A site where methionine, leucine and isoleucine lie among acidic residues poses a chemical problem: a binder must cover the greasy side chains without stranding the charged ones away from water. Here that site is on a NifU family protein from Bacteria candidate phyla, and the binder is an antibody Fv. All structures and outcomes are computed, not measured, with each substitution's effect inferred from a modelled complex.

Target: MATQAALDHALDELRPGFQADGFEIHVASIEAGDVVVVRIQHRPDACEECLIPDDMLTAMLETVMRRVAPEVAAVALEHETIDG

Starting binder: VH: DVQLQESGPSLVKPSQTLSLTCSVTGDSAPKVALSWIRKFPGNRLEYMGYVHHDIFHAYNPSLKSRISITRDTSKNQYYLDLNSVTTEDTATYYCANITLSYWGQGTLVTVSA VL: DIVLTQSPATLSVTPGNSVSLSCRASQSVGNQLHWYQQKSHESPRLLIKAASILASGIPSRFSGSGSGTDFTLSINSVETEDFGMYFCQQVYGATLTFGGGTKLEIK

Modelled complex:
Amino acid sequence: MATQAALDHALDELRPGFQADGFEIHVASIEAGDVVVVRIQHRPDACEECLIPDDMLTAMLETVMRRVAPEVAAVALEHETIDG
Amino acid sequence: DVQLQESGPSLVKPSQTLSLTCSVTGDSAPKVALSWIRKFPGNRLEYMGYVHHDIFHAYNPSLKSRISITRDTSKNQYYLDLNSVTTEDTATYYCANITLSYWGQGTLVTVSA
Amino acid sequence: DIVLTQSPATLSVTPGNSVSLSCRASQSVGNQLHWYQQKSHESPRLLIKAASILASGIPSRFSGSGSGTDFTLSINSVETEDFGMYFCQQVYGATLTFGGGTKLEIK
């Protein structure tokens, strides 16, 4: 399994788009069974209508992460609200 | 809030490429992740795919390499190209945001010789 | 692919009565099932998200229930404006599919 930092770096291409919509994304942890936890942070002014639904977002992130780490079995999402 | 409007030809010949534009306006218009959906005669709906910030694309496997969904970042416009059409591609085509909570009015495209 | 089967295909009702529309998934989709209304010459309109959450601006006579594979849209005291097509829709994995629809018509 690639490191947490390497998996987080794989998200760099996507990060500006999420930030523009009011979301921060990062790899929070790598869990048993090669499950990568990605945290989606929602700013108070986030465009909630712009966020890809969880199942589609999970598939997108798995595709992107498997480019650098084919062994990734799944992505799990954690949503949280943060102060802007 | 967000307004979506499809535009393009209403008649396309078999074997040609169907090309449609979705124009996005309103307070949330910038950076919308955008979907295309079509409704066939007989009221069957088919999700065609989406684009996210012109970086990531996902397409219905049934459309495979025939479909391209793209975005012009300078104009808040999104495009659908469907290659090698047949009469079975006759449908009303809609654009919608990624959560399918805002839909355009739809545009009927007829594929006929 | 996940197949959504809606029943009945057509439902005739007198305004004022209540109805229930069924959507059955070929495998579990958890609560990730959504309901849309489409009236003649209009675009689809989101009614219910995540099986049971009423979308913004939707009258409270609409409600949704179910999880897993069996889902129900209920309309309490149908009004004349409610006639039209109703579709369920799911998002599971990378695939997004719609049911075949139920036509709600005046009896």

Binder residues are marked HC (heavy chain) or LC (light chain) and numbered sequentially along each chain; unmarked residues are the target's. Each design is compared with the parent sequence, the best so far.

Is HC S28F/Y50M worth ordering? HC Ser28 in CDR-H1 grazes Cys47, and HC Tyr50 in CDR-H2 rests on Met56. Predicted binding drops sharply. No reliable pose emerges, so either the added ring or the lost one could be responsible.

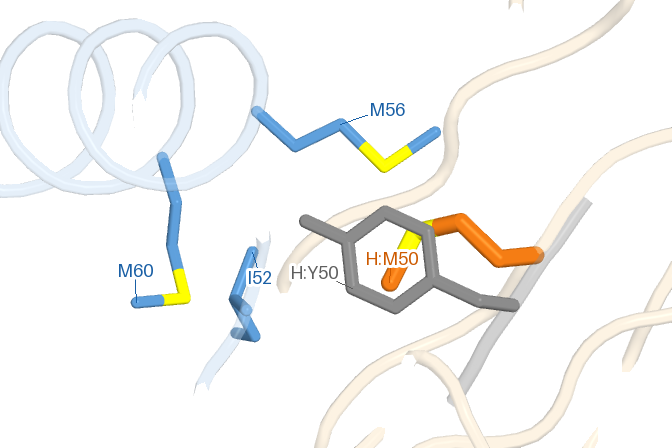
HC Y50M beside Ile52, Met56 and Met60, with the old side chain gray, the new one orange and target residues blue. In every panel, a dashed line is a polar contact in that particular model; some don't hold up in repeat predictions, and the text doesn't count them.

Does HC I55V/LC Y92G make a better or a worse binder? HC Ile55 in CDR-H2 brushes Glu13 and Leu14; the backbone of LC Tyr92 in CDR-L3 hydrogen-bonds to Asp55. A far better one is predicted, and it becomes the parent sequence. HC Val55 keeps the same light contacts. LC Gly92 only grazes Asp55, but LC Gly93 gains a backbone-to-backbone hydrogen bond with Met56. Glycine may let the loop settle closer, though neither substitution is tested alone.

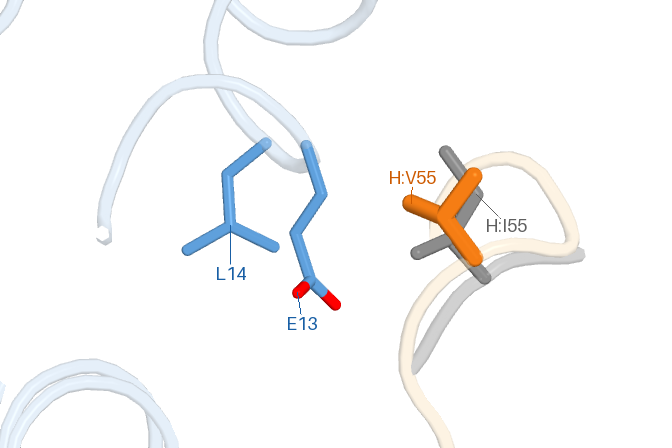
HC I55V beside Glu13 and Leu14.

How does LC Q32F/G93D look? LC Gln32 in CDR-L1 has no steady contact, while LC Gly93 makes that new backbone bond. Poor: modelled binding deteriorates greatly. LC Phe32 lies against Asp55, and LC Asp93 loses contact. Crowding a carboxylate with a greasy ring may be costly.

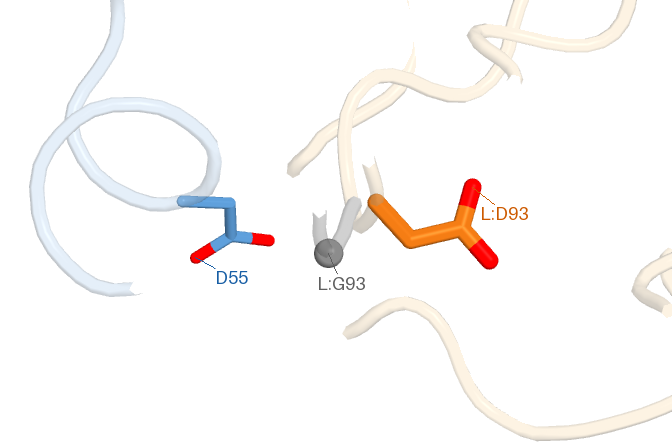
LC G93D near Asp55.

Does HC K31L/I98L reduce affinity? HC Lys31 in CDR-H1 lies against Asp21 and Cys50; HC Ile98 in CDR-H3 covers Ile52, Pro53 and Met56. Yes, predicted affinity falls steeply. HC Leu31 makes no steady contact, and HC Leu98 misses Pro53. Both the positive charge near Asp21 and isoleucine's branching may matter.

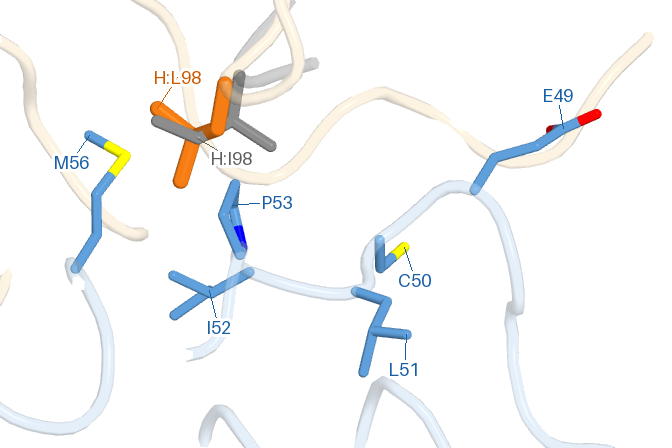
HC I98L with Ile52, Pro53 and Met56.

Would you order HC H53N/I98W? HC His53 in CDR-H2 hydrogen-bonds to Asp21 and the Gly17 backbone, and HC Ile98 sits on its hydrophobic patch. Expected binding is far worse. The complex cannot be modelled confidently; tryptophan may be too bulky, or asparagine a poor stand-in for histidine.

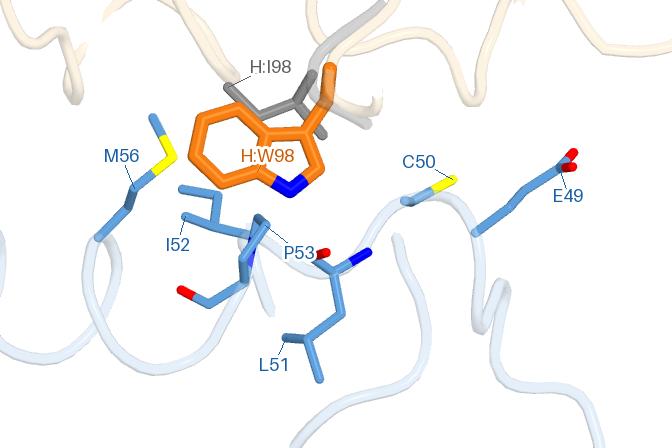
HC I98W laid onto the parent's pose, near Ile52, Pro53 and Met56.

Is the binder better or worse with HC Y50R/LC G93K? HC Tyr50 now touches Ile52, Met56 and Met60, and LC Gly93 bonds to the Met56 backbone. Much worse, by prediction, with no dependable pose. Although the site is acidic, the arginine would face its hydrophobic part, plausibly burying a charge.

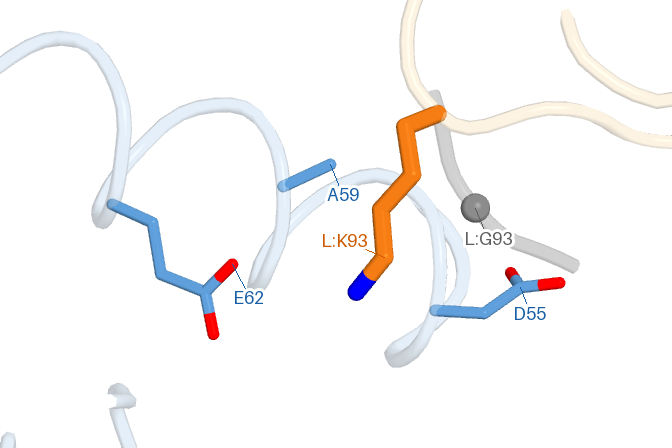
LC G93K near Asp55, Ala59 and Glu62.

What is the outlook for HC I98A/LC T95H? HC Ile98 spans Ile52, Pro53 and Met56, whereas LC Thr95 in CDR-L3 has no steady partner. Poor, with a large predicted loss. HC Ala98 reaches only Ile52, and LC His95 adds no contact. Alanine probably leaves the patch underfilled.

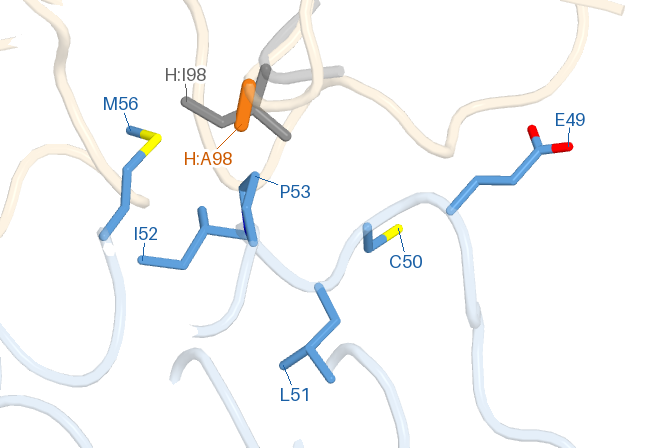
HC I98A with Ile52, Pro53 and Met56.

Does HC F56W/LC L96M lower affinity? HC Phe56 in CDR-H2 lies across Met60, Thr63 and Val64; LC Leu96 in CDR-L3 touches Met56. Yes, computed affinity decreases greatly. HC Trp56 adds Leu14 and LC Met96 keeps Met56, but HC Ile98 and LC Gly93 lose their hold on Met56. The larger ring may unseat other parts of the interface.

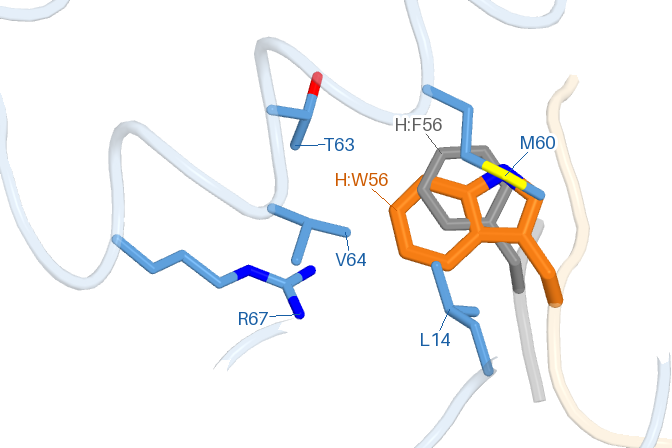
HC F56W with Leu14, Met60, Thr63 and Val64.

Should HC V55S/Y102N be ordered? HC Val55 skims Glu13 and Leu14, and HC Tyr102 in CDR-H3 skims Glu49. Predicted binding drops a long way, and no credible pose is found. Such faint contacts do not explain the loss.

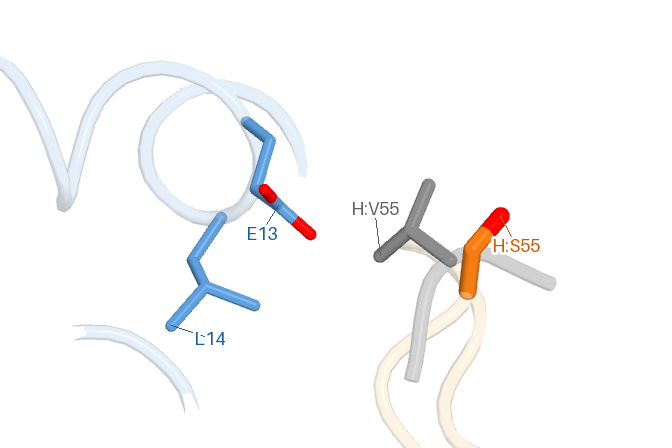
HC V55S laid onto the parent's pose, near Glu13 and Leu14.

Does LC V91T/G93D make a better or a worse binder? Both CDR-L3 residues meet Met56, LC Val91 by packing and LC Gly93 through its backbone. Neither: predicted binding stays comparable, and the parent sequence is kept. LC Thr91 touches Pro53 instead, while LC Asp93 grazes Asp55 and Met56. The backbone bond thus seems dispensable here, which casts suspicion on LC Q32F in the earlier pairing.

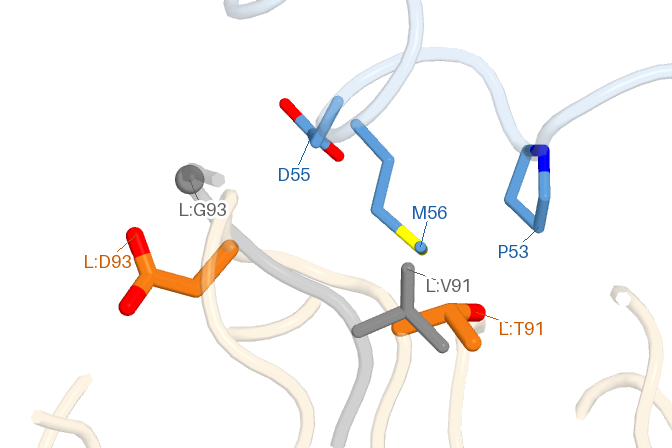
LC V91T/G93D with Pro53, Asp55 and Met56.

How does HC H52L/F56T look? HC His52 in CDR-H2 nestles against Phe18, Ile52 and Met60, and HC Phe56 covers Met60, Thr63 and Val64. Very poor: modelled binding deteriorates and the pose is uncertain. Removing both rings probably leaves too little to cover the hydrophobic surface.

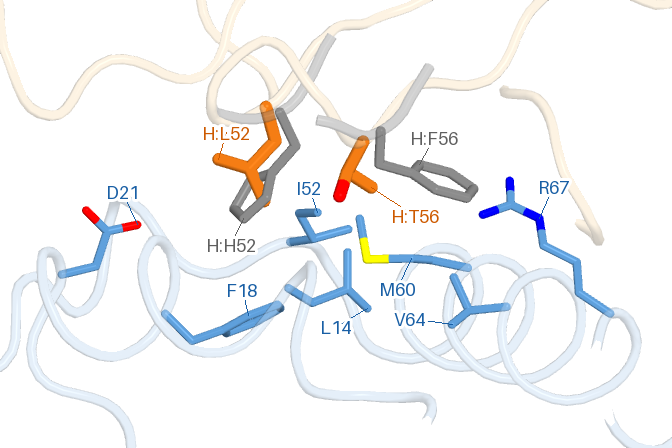
HC H52L/F56T laid onto the parent's pose, near Phe18, Ile52, Met60 and Val64.

Does HC H53R/F56W reduce affinity? HC His53 bonds to Gly17 and Asp21; HC Phe56 rests on Met60, Thr63 and Val64. Yes, predicted affinity decreases markedly. HC Arg53 forms a salt bridge with Asp21 and HC Trp56 also reaches Arg67, but HC His52 loses Phe18 and Met60. The bigger side chains may pry the loop off the hydrophobic center.

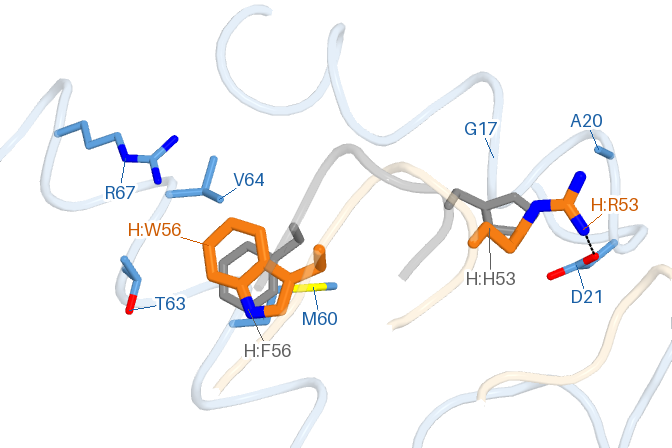
HC H53R/F56W with Asp21, Met60, Val64 and Arg67.

Is HC Y50L/LC T95Y one to order? HC Tyr50 contacts Ile52, Met56 and Met60; LC Thr95 has no steady partner. Expected binding is far worse, without a trustworthy pose. Methionine, arginine and leucine at HC 50 all accompany large losses, suggesting that the ring matters, though each comes with a second substitution.

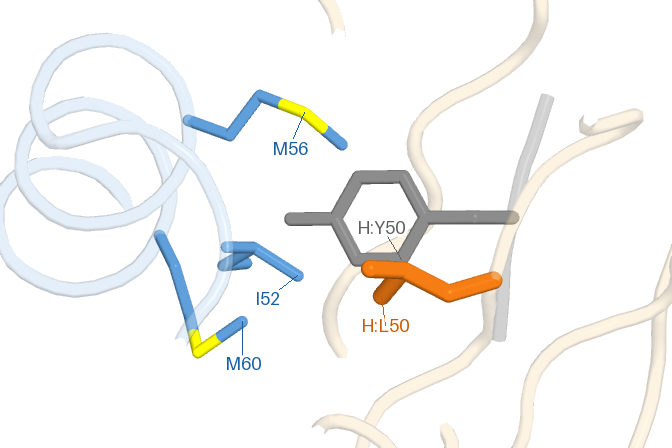
HC Y50L with Ile52, Met56 and Met60.

Is HC H52Y/LC V91T a better or a worse binder? HC His52 touches Phe18, Ile52 and Met60, and LC Val91 touches Met56. A better one is predicted, and it becomes the parent sequence. HC Tyr52 keeps those partners, adds Leu14 and Gly17, and hydrogen-bonds to the Phe18 backbone. LC Thr91 moves to Pro53. HC Thr99 gains a bond to the Glu49 backbone, while HC His53 loses its hydrogen bonds. Tyrosine plausibly fills the space more fully while satisfying its hydroxyl, but its share of the gain is not isolated.

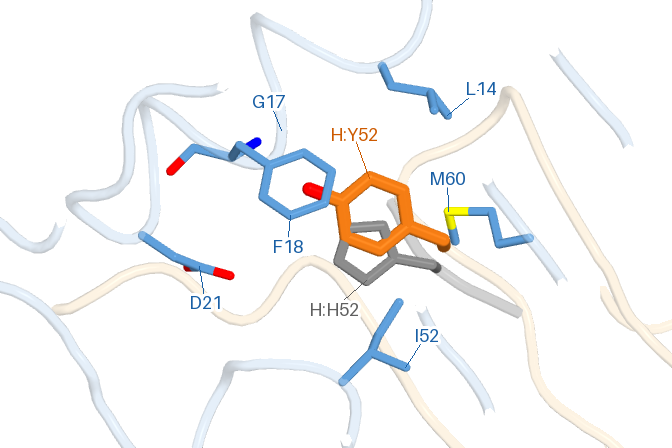
HC H52Y with Leu14, Gly17, Phe18, Ile52 and Met60.

How does HC A33Y/LC A94V look? HC Ala33 in CDR-H1 has no steady contact; LC Ala94 in CDR-L3 brushes Asp55, Met56 and Ala59. Poor, with predicted binding far weaker. HC Tyr33 bonds to Asp21 and touches Cys50, and LC Val94 presses on Ala59, but HC Tyr52 loses Leu14 and Gly17. The added ring may displace it.

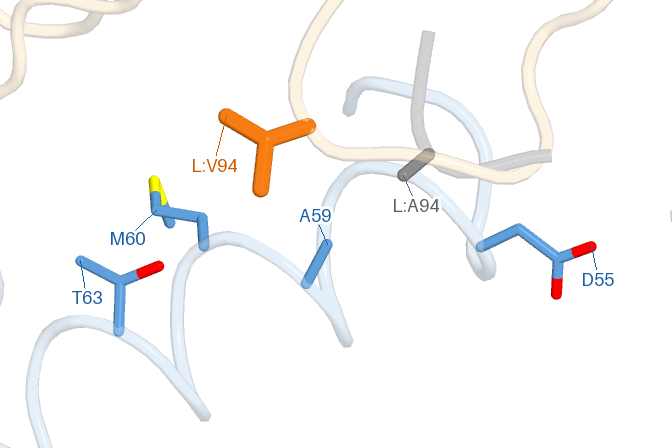
LC A94V near Asp55 and Ala59.

Does HC P30L/LC G93N lower affinity? HC Pro30 in CDR-H1 rests on Ala20, and LC Gly93 now only grazes Asp55 and Met56. Yes, modelled affinity falls substantially. HC Leu30 loses contact, LC Asn93 just brushes Asp55, and HC Tyr52 leaves Leu14. Proline may help hold its loop in shape.

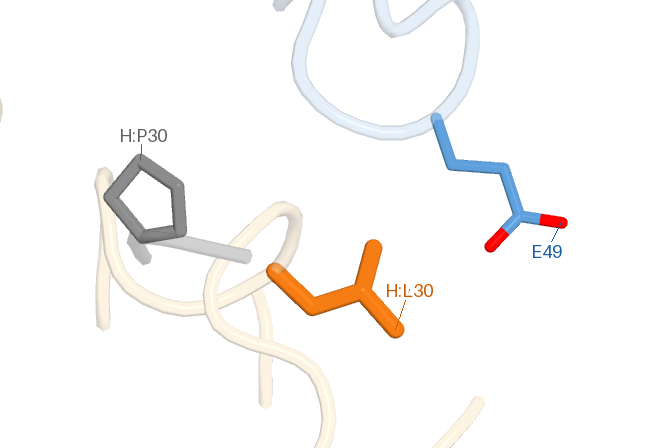
HC P30L near Glu49, with the parent laid onto the new pose.

Would you order HC A33Y/LC G92R? HC Ala33 has no steady partner, and LC Gly92 skims Asp55. Predicted binding drops heavily. The pose shifts, and LC Arg92 finds no lasting contact, even with Asp55. HC Tyr33 again bonds to Asp21 while HC Tyr52 loses Leu14 and Gly17, reinforcing the suspicion of crowding.

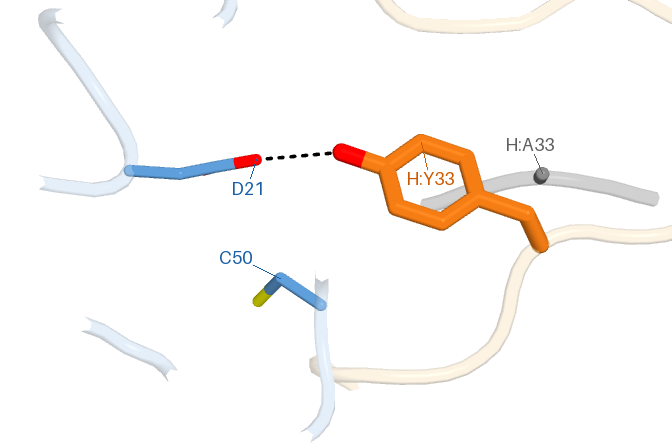
HC A33Y near Asp21 and Cys50, with the parent laid onto the new pose.

Does LC A94V/T95H make a better or a worse binder? LC Ala94 lightly touches Asp55, Met56 and Ala59; LC Thr95 has no steady contact. A much worse one is predicted. LC Val94 meets Ala59, LC His95 finds no partner, and HC Ile98 loses Cys50. These small changes do not clearly explain the loss.

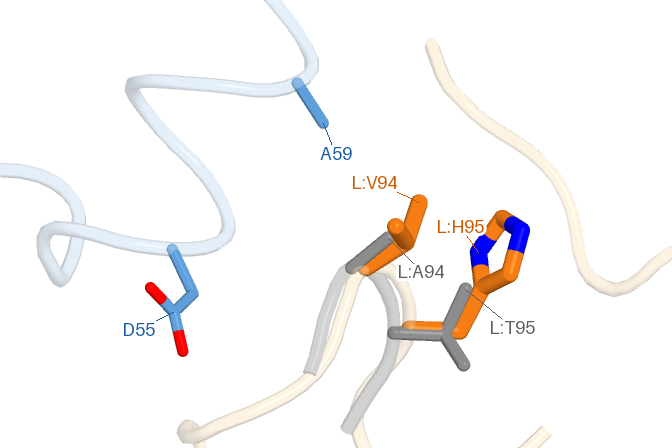
LC A94V/T95H near Asp55 and Ala59.

The best design overall carries HC H52Y/I55V and LC V91T/Y92G. It has a confidently modelled interface and is predicted to bind far better than the starting binder.

Its sequence: VH: DVQLQESGPSLVKPSQTLSLTCSVTGDSAPKVALSWIRKFPGNRLEYMGYVYHDVFHAYNPSLKSRISITRDTSKNQYYLDLNSVTTEDTATYYCANITLSYWGQGTLVTVSA VL: DIVLTQSPATLSVTPGNSVSLSCRASQSVGNQLHWYQQKSHESPRLLIKAASILASGIPSRFSGSGSGTDFTLSINSVETEDFGMYFCQQTGGATLTFGGGTKLEIK

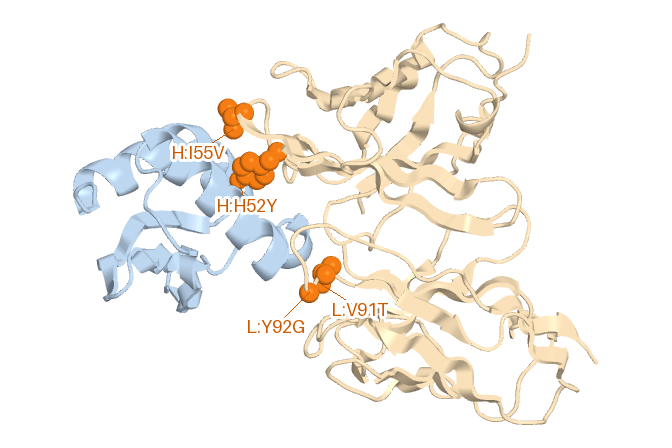
The final complex, with the target pale blue, the binder pale orange and side chains that differ from the start as orange spheres.

Although every substitution is judged in a pair, the predictions favor aromatic cover for this target's hydrophobic center: HC Tyr50 on Met56, HC Tyr52 among Leu14, Phe18, Ile52 and Met60, and HC Phe56 across Met60, Thr63 and Val64. They also favor branched HC Ile98 against Cys50 and Ile52, HC Pro30 on Ala20, and neutral hydrogen-bonding partners for Glu49 at HC Thr99 and HC Tyr102. CDR-L3 fares best with compact residues at LC 91 to 95 and LC Leu96 on Met56.

They disfavor removing the CDR-H2 rings, placing tryptophan at HC 56 or HC 98, enlarging HC Ala33 or LC Ala94, and adding positive charge simply because the site is acidic. In these models, a new salt bridge or hydrogen bond does not make up for disturbed packing at the center.